The target is the CRISPR-associated endoribonuclease Cas2 from Spirochaetales.

Target sequence: MIWLVSYDIANPKRLNKVAAYCEKFGLRLQKSTFQIDTEKDILENLLEGLKEIMNRKYDSIVIYPLCEDCRRLSLTDGPNNIINPDEVIFL

Starting nanobody, numbered sequentially along the chain: QVQLVESGGGLVQAEGSLRLSCLVSGDIDDYAIIGWYRQAPGKQREFVARIIFGSIIKYADSVRGRFTISKDNSKKTLYLQMGSLQPEDTAVYYCRLIGPTSYWGQGTQVTVSS

Predicted structure:
């Protein structure tokens, strides 16, 4: 299942840590947005790990599931697209 | 490609112990989640233990207090120390690396006799 993970981190050191961990899970789409292809229980474990880095008072994270039809309807402008596992991606 | 090779399985009596190893051909630290799963005959593969971001450890309720997951980055090896083994722990045990792509080992058989 594909997930869109977007975060807003107020501190540069925490921001860099969150980004580094997300890069180990998926593909960066925007500065603070990643596409992660994994199972829900594993994504929940990722979120638990990220919350240990984040400051709940100042930082936020939102996660959206992307269904097959939803990915086909997505619009992009810029160097990256929503990655379909069945497609060849040029970056 | 990353390759995963499990070892250390075998036949053991109830209340016995085993230590499983998973040798990784790449860097373990490149993966955000590393862990162990098992599949008993006629059942679905289930989670056993995992390490998240190199430090956060989770266990399935059925093994908590009996099993210990660990890693040695210099040996590129993930471990599962299994204690107080019971017949219901009989399964094929798989190691798994989770990142942008997920990798599975081929599995090692653990059989616990009563």
């Amino acid at each position: 299942m594909i997930w869109l993970v977007s975060y807003d981190i107020a501190n540069p050191k925490r921001l860099n840590k969150v980004a580094a961990y997300c890069e180990k899970f998926g593909l960066r789409l925007q500065k603070s947005t990643f596409q992660i292809d994994t199972e829900k229980d594993i994504l929940e474990n990722l979120l638990e790990g990220l919350k240990e880095i984040m400051n709940r008072k100042y930082d936020s994270i939102v996660i959206y599931p992307l269904c097959e039809d939803c990915r086909r309807l997505s619009l992009t402008d810029g160097p990256n697209n929503i990655i379909n596992p069945d497609e060849v991606i040029f970056l | 490609q990353v390759q995963l090779v499990e070892s250390g399985g075998g036949l053991v009596q109830a209340e016995g112990s085993l230590r499983l190893s998973c040798l990784v051909s790449g860097d373990i630290d490149d993966y955000a989640i590393i862990g162990w799963y098992r599949q008993a005959p006629g059942k679905q593969r289930e989670f056993v233990a995992r390490i998240i971001f190199g430090s956060i450890i989770k266990y399935a309720d059925s093994v908590r207090g009996r099993f210990t997951i660990s890693k040695d980055n210099s040996k590129k090896t993930l471990y599962l120390q299994m204690g107080s083994l019971q017949p219901e722990d009989t399964a094929v045990y798989y190691c798994r690396l989770i990142g942008p792509t997920s990798y599975w080992g081929q599995g090692t058989q653990v059989t616990v006799s009563s």

All structures and outcomes here come from computer predictions, and none from measurement.

## Step 1

What does D29→V + F53→S + K58→R do to the starting nanobody, our first parent? The model cannot place this parent reliably on the target, so the old residues in CDR1 and CDR2 have no known contacts.

The set is predicted to be harmless, but no help. The binder's position stays uncertain, and the parent is kept.

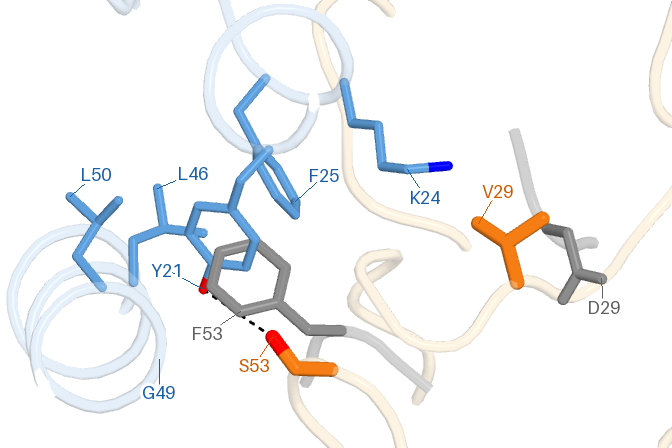
F53→S and D29→V near target Y21, K24, F25 and L46, with old side chains gray, new ones orange and target residues blue. In every panel, a dashed line is a polar contact in that particular model; the text follows the consensus of the predictions, so the two can differ.

## Step 2

How does F53→G + G99→F + P100→I fare? It removes a ring from CDR2 and adds hydrophobic bulk to CDR3, at positions with no established partners.

The combination is predicted to be harmful and is dropped. Without a reliable pose, contacts cannot say why.

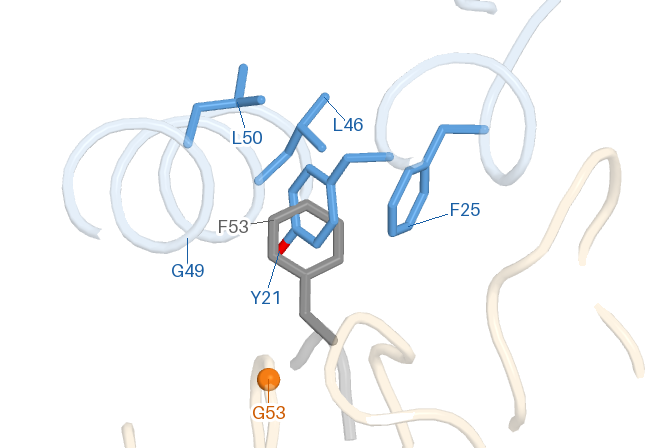
F53→G beside target Y21, F25, L46 and L50.

## Step 3

What follows from A32→P + I52→R + P100→L, one edit in each CDR? None of the old residues has a known contact.

These edits are predicted to be harmful too. The binder finds no settled position, no single edit can be blamed, and the parent stands.

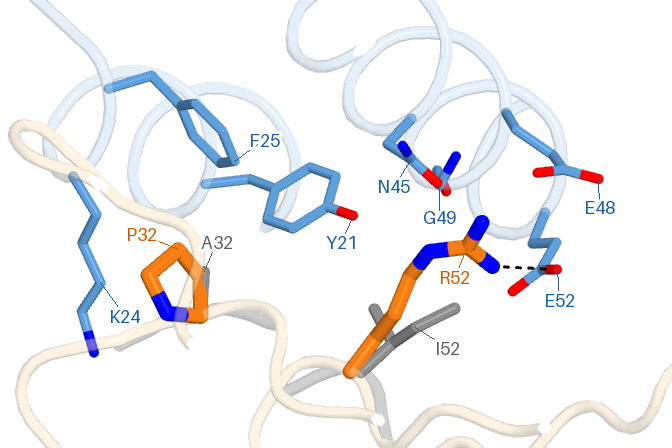
I52→R and A32→P near target K24, F25, N45 and E48, with the old binder laid onto the new pose.

## Step 4

What about F53→I + I56→N + G99→W? It makes CDR2 more polar and replaces a flexible CDR3 glycine with a large ring, again at sites with no known partners.

Harm is predicted, so the set is discarded. The placement remains too uncertain to suggest a cause.

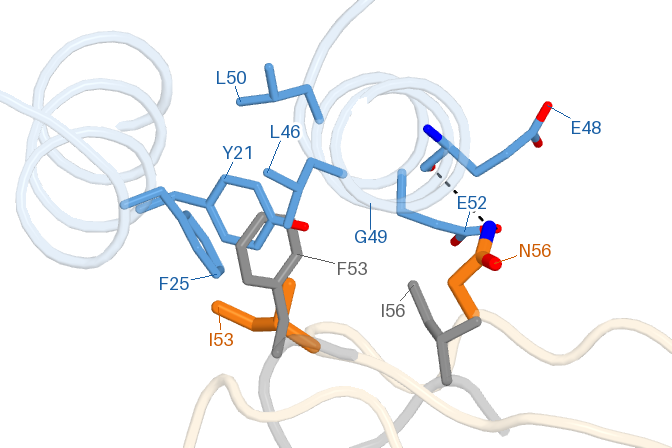
F53→I and I56→N near target Y21, L46, E48 and G49.

## Step 5

What happens with A32→Y, which puts a large aromatic in place of a CDR1 alanine with no known contact?

It is predicted to be neutral and is not kept. With neither design placed reliably, this says little about the room at position 32.

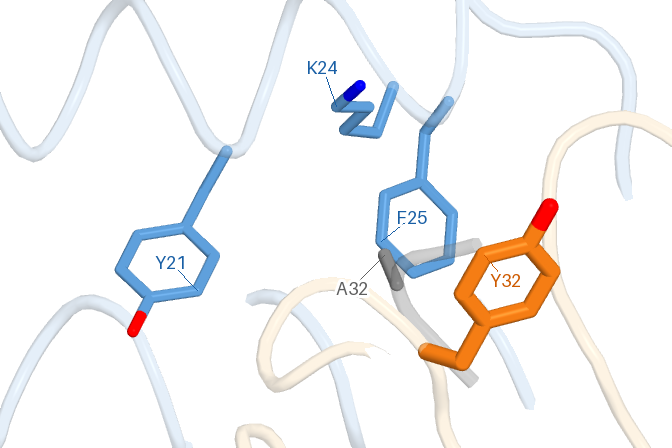
A32→Y beside target Y21, K24 and F25.

## Step 6

What is the effect of P100→Q? This CDR3 proline has no established partner.

The edit is predicted to be very helpful, and the result becomes the parent. A well-defined pose appears, in which the Q100 side chain hydrogen-bonds to the backbone of target E23 and G26. The residue also forms a backbone-to-backbone hydrogen bond with target K24 and rests against F25.

The likely reason is that glutamine's amide suits the exposed backbone where a target helix ends. Glutamine also has a backbone NH, which proline lacks. Isoleucine and leucine, tried here alongside other edits, have that NH but no polar side chain, and gave no reliable pose.

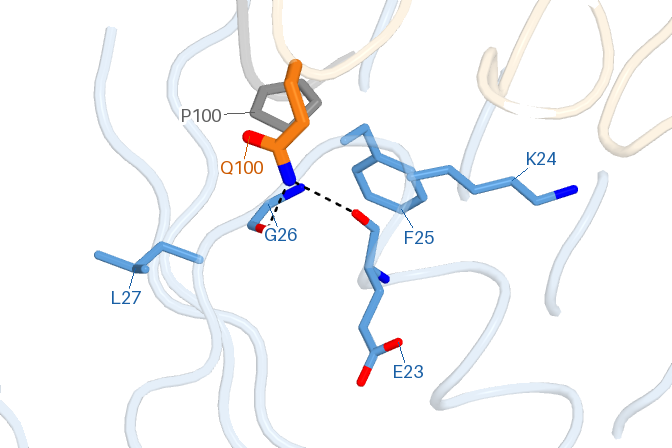
P100→Q beside target E23, K24, F25 and G26.

## Step 7

How does the new parent respond to D29→Q? In CDR1, D29 hydrogen-bonds through its backbone to target K24.

The swap is predicted to be harmful and is dropped. Q29 keeps the bond, and binder A32 even gains contact with K24, so the contacts do not explain the loss.

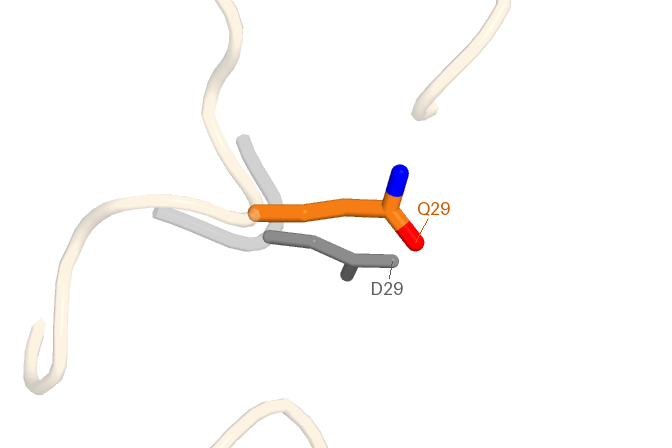
D29→Q, with no target residue close enough to be drawn.

## Step 8

What comes of I33→V + I34→M + Q100→P? In CDR1, I33 lies against target L46, while I34 has no consistent contact. Q100 holds the backbone of target E23, K24 and G26.

This set is predicted to be very harmful and is rejected. The defined pose disappears. Restoring proline is the likeliest cause, given step 6, though the other two edits may contribute.

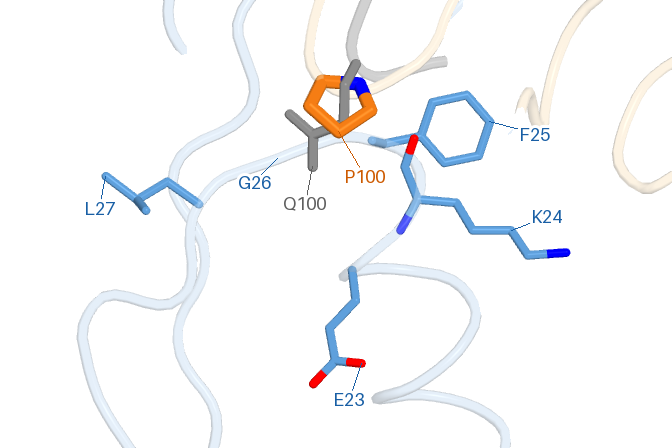
Q100→P beside target E23, K24, F25 and G26.

## Step 9

What does A32→P do by itself? The binder's alanine rests on target F25.

Alone, it is predicted to be harmful, so the parent stays. P32 touches both K24 and F25, binder I33 reaches F25, and binder R96 forms a salt bridge with target E39. Binder I56, however, leaves target G49. The rigid proline may shift the fit unfavorably, but these contacts give no clear explanation.

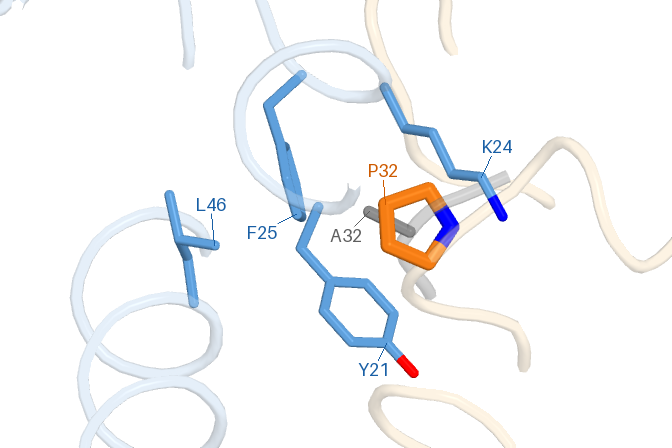
A32→P beside target Y21, K24, F25 and L46.

## Step 10

And A32→L, a larger hydrophobic replacement for the same alanine on target F25?

Leucine is predicted to be very harmful and is not kept. It touches target Y21, K24 and F25, but the binder loses hydrogen bonds from D29 to K24 and from Q100 to E23, along with the contact between I56 and target G49. In this pose, extra bulk probably pushes neighboring loops off their partners, a cost that tyrosine could not reveal in step 5, with no pose to disturb.

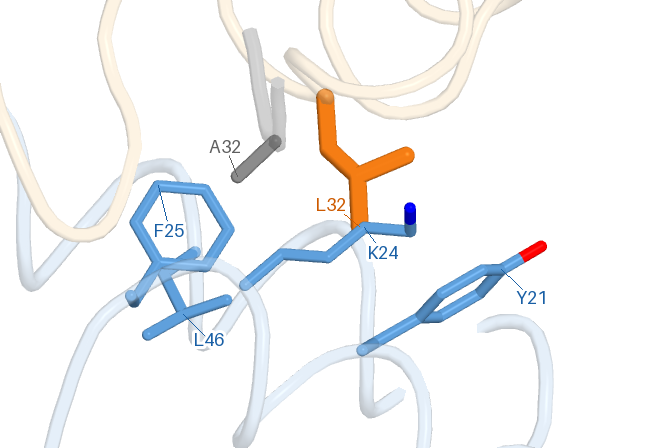
A32→L beside target Y21, K24, F25 and L46.

## Step 11

How does D30→G + A32→P + G99→N compare with the parent? Binder D30 only brushes target K24, A32 rests on F25, and G99 grazes both.

Together they are predicted to be helpful, giving a new parent. G30 makes no consistent contact, P32 lies against K24 and F25, and N99 lightly touches F25 and I42. Binder I33 trades target L46 for F25 and N45, and binder R50 gains a salt bridge with target E48. Binder D29 loses its bond to K24, and I52 leaves N45.

Since proline alone was unfavorable, its effect appears to depend on its neighbors. A flexible glycine nearby may help CDR1 accommodate it, but that pairing is not tested separately.

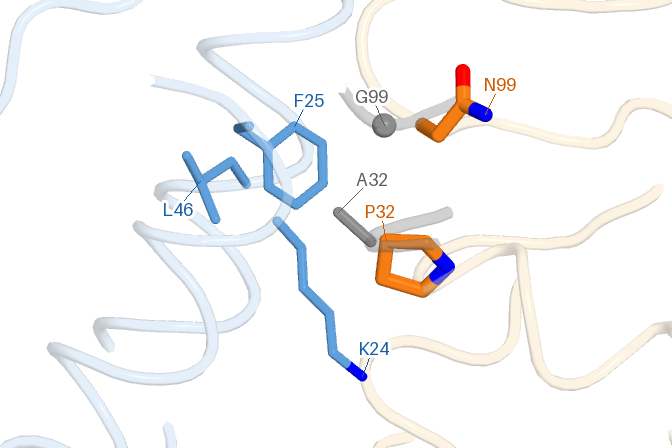
A32→P and G99→N near target K24, F25 and L46.

## Step 12

What is the result of F53→L + I98→H + N99→G? In CDR2, F53 sits among target Y21, L46, G49, L50 and I53. In CDR3, I98 touches target I42, and N99 grazes F25 and I42.

The trio is predicted to be helpful and is carried forward. The pose shifts, with L53 keeping all of phenylalanine's partners except target I53. H98 spans F25 and I42, while G99 skims K24 and F25. In CDR1, D29 regains its bond to K24, P32 reaches Y21, and I33 recovers L46. Binder R50 loses its bridge to target E48, and I52 leaves E48 and G49.

A smaller hydrophobic residue at 53 may let CDR1 settle closer while histidine covers more of the patch, though the credit cannot be divided.

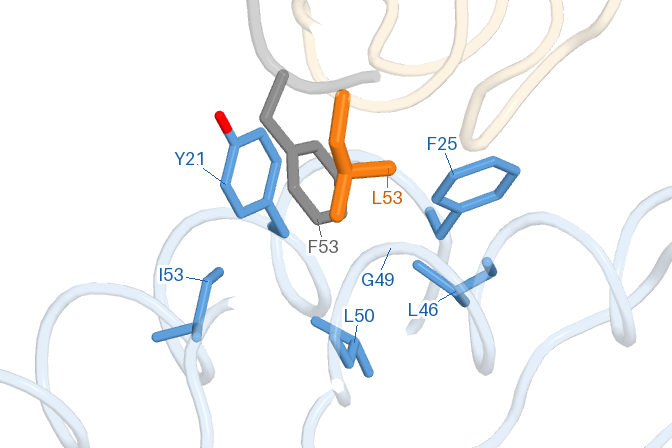
F53→L among target Y21, F25, L46, G49, L50 and I53.

## Step 13

What does D29→Q do in this parent, where the D29 backbone again bonds to target K24?

Once more it is predicted to be harmful and is set aside. The bond survives, leaving the loss unexplained by contacts. Aspartate's charge might matter near the lysine, but no salt bridge is seen.

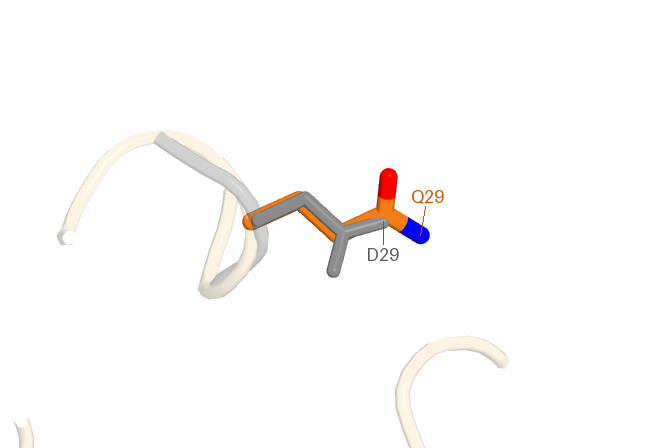
D29→Q, with no target residue near enough to show.

## Step 14

What happens with I33→R? This CDR1 isoleucine nestles against target F25, I42, N45 and L46.

Arginine is predicted to be very harmful, and the parent is retained. The model can no longer place the binder reliably. A long, charged side chain probably cannot be buried in this mostly hydrophobic spot.

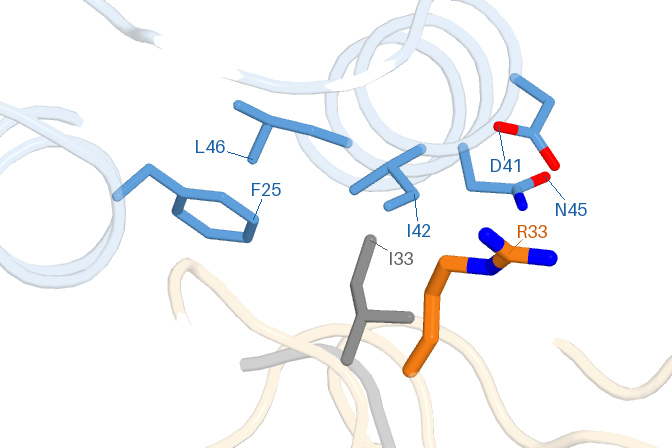
I33→R among target F25, D41, I42, N45 and L46.

## Step 15

How does P32→R + L53→R + R96→P fare? Binder P32 contacts target Y21, K24 and F25, and L53 contacts Y21, L46, G49 and L50. In CDR3, R96 forms a salt bridge with target E39.

The set is predicted to be severely harmful and is dropped. No dependable pose remains. Putting two charges on a hydrophobic surface and removing a salt bridge could each contribute.

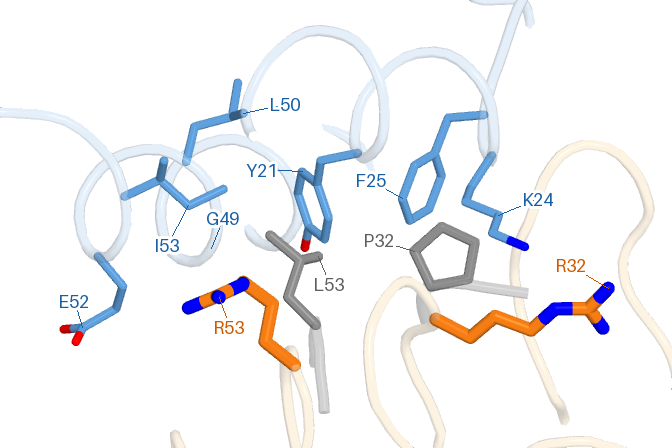
L53→R and P32→R near target Y21, K24, F25 and L50.

## Step 16

What about G30→S, at a CDR1 glycine that only skims target K24?

Serine is predicted to be harmless, with no gain, so glycine stays. S30 touches K24 just as lightly, suggesting that this edge position has room for a small side chain.

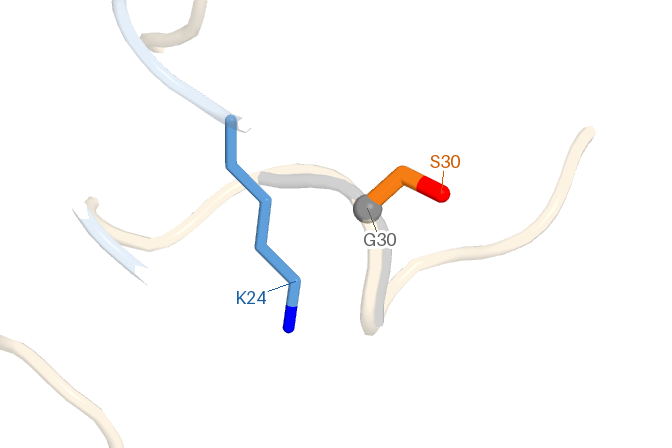
G30→S beside target K24.

## Step 17

What follows from I52→N + L53→S + H98→F? Binder I52 leans on target N45, L53 on Y21, L46, G49 and L50, and H98 on F25 and I42.

The combination is predicted to be very harmful and is rejected. The defined pose is lost. Two polar replacements likely strip CDR2 of its hydrophobic contact, though phenylalanine's part is unknown.

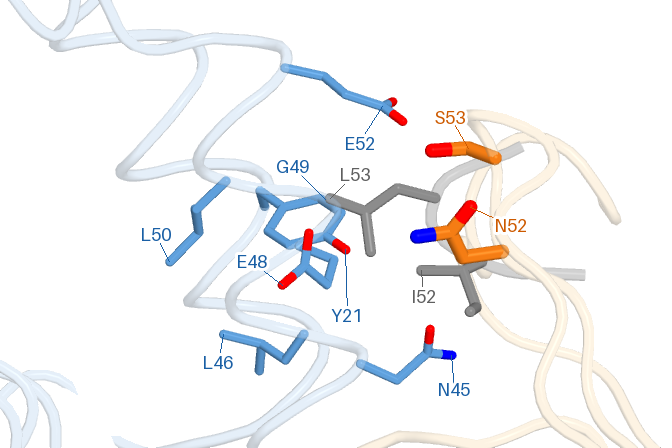
L53→S and I52→N near target Y21, N45, L46 and L50.

## The design and its target

The best design overall comes from step 12 and carries D30→G + A32→P + F53→L + I98→H + P100→Q. It is predicted to be a large improvement on the start, with a well-defined interface.

Final sequence: QVQLVESGGGLVQAEGSLRLSCLVSGDIDGYPIIGWYRQAPGKQREFVARIILGSIIKYADSVRGRFTISKDNSKKTLYLQMGSLQPEDTAVYYCRLHGQTSYWGQGTQVTVSS

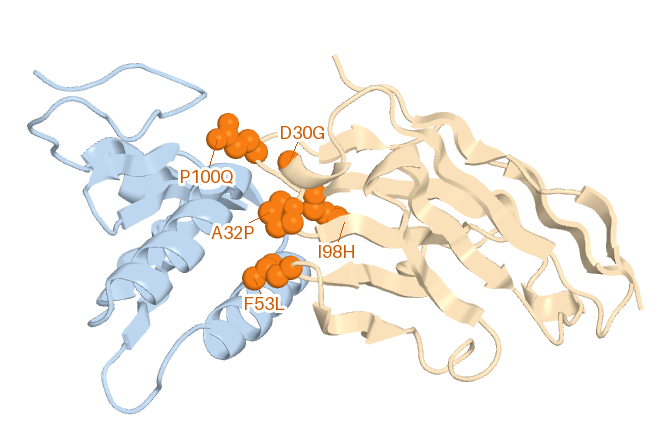
The whole final complex, with the target pale blue, the binder pale orange and side chains that differ from the start as orange spheres.

The predictions favor a binder that pairs a polar anchor with close hydrophobic packing. The best-supported anchor is glutamine at binder position 100, bonding to the backbone of target E23, K24 and G26. Binder I33 and L53 supply medium-sized hydrophobic side chains for the patch formed by target Y21, F25, I42, L46, G49 and L50. A compact P32 and the ring of H98 add to that cover, although both were favored only in combination with other edits.

Around the patch, binder R50, K58 and R96 form modelled salt bridges with target D41, E48 and E39, respectively, and binder I52 and I56 rest on target N45 and E48. None of these is tested alone. Aspartate is preferred over glutamine at binder position 29, while position 30 accepts glycine or serine.

The predictions argue against proline at binder position 100, arginine at 33 and leucine's bulk at 32. Less directly, since the evidence comes from combined edits, they also discourage charged or small polar residues at 53.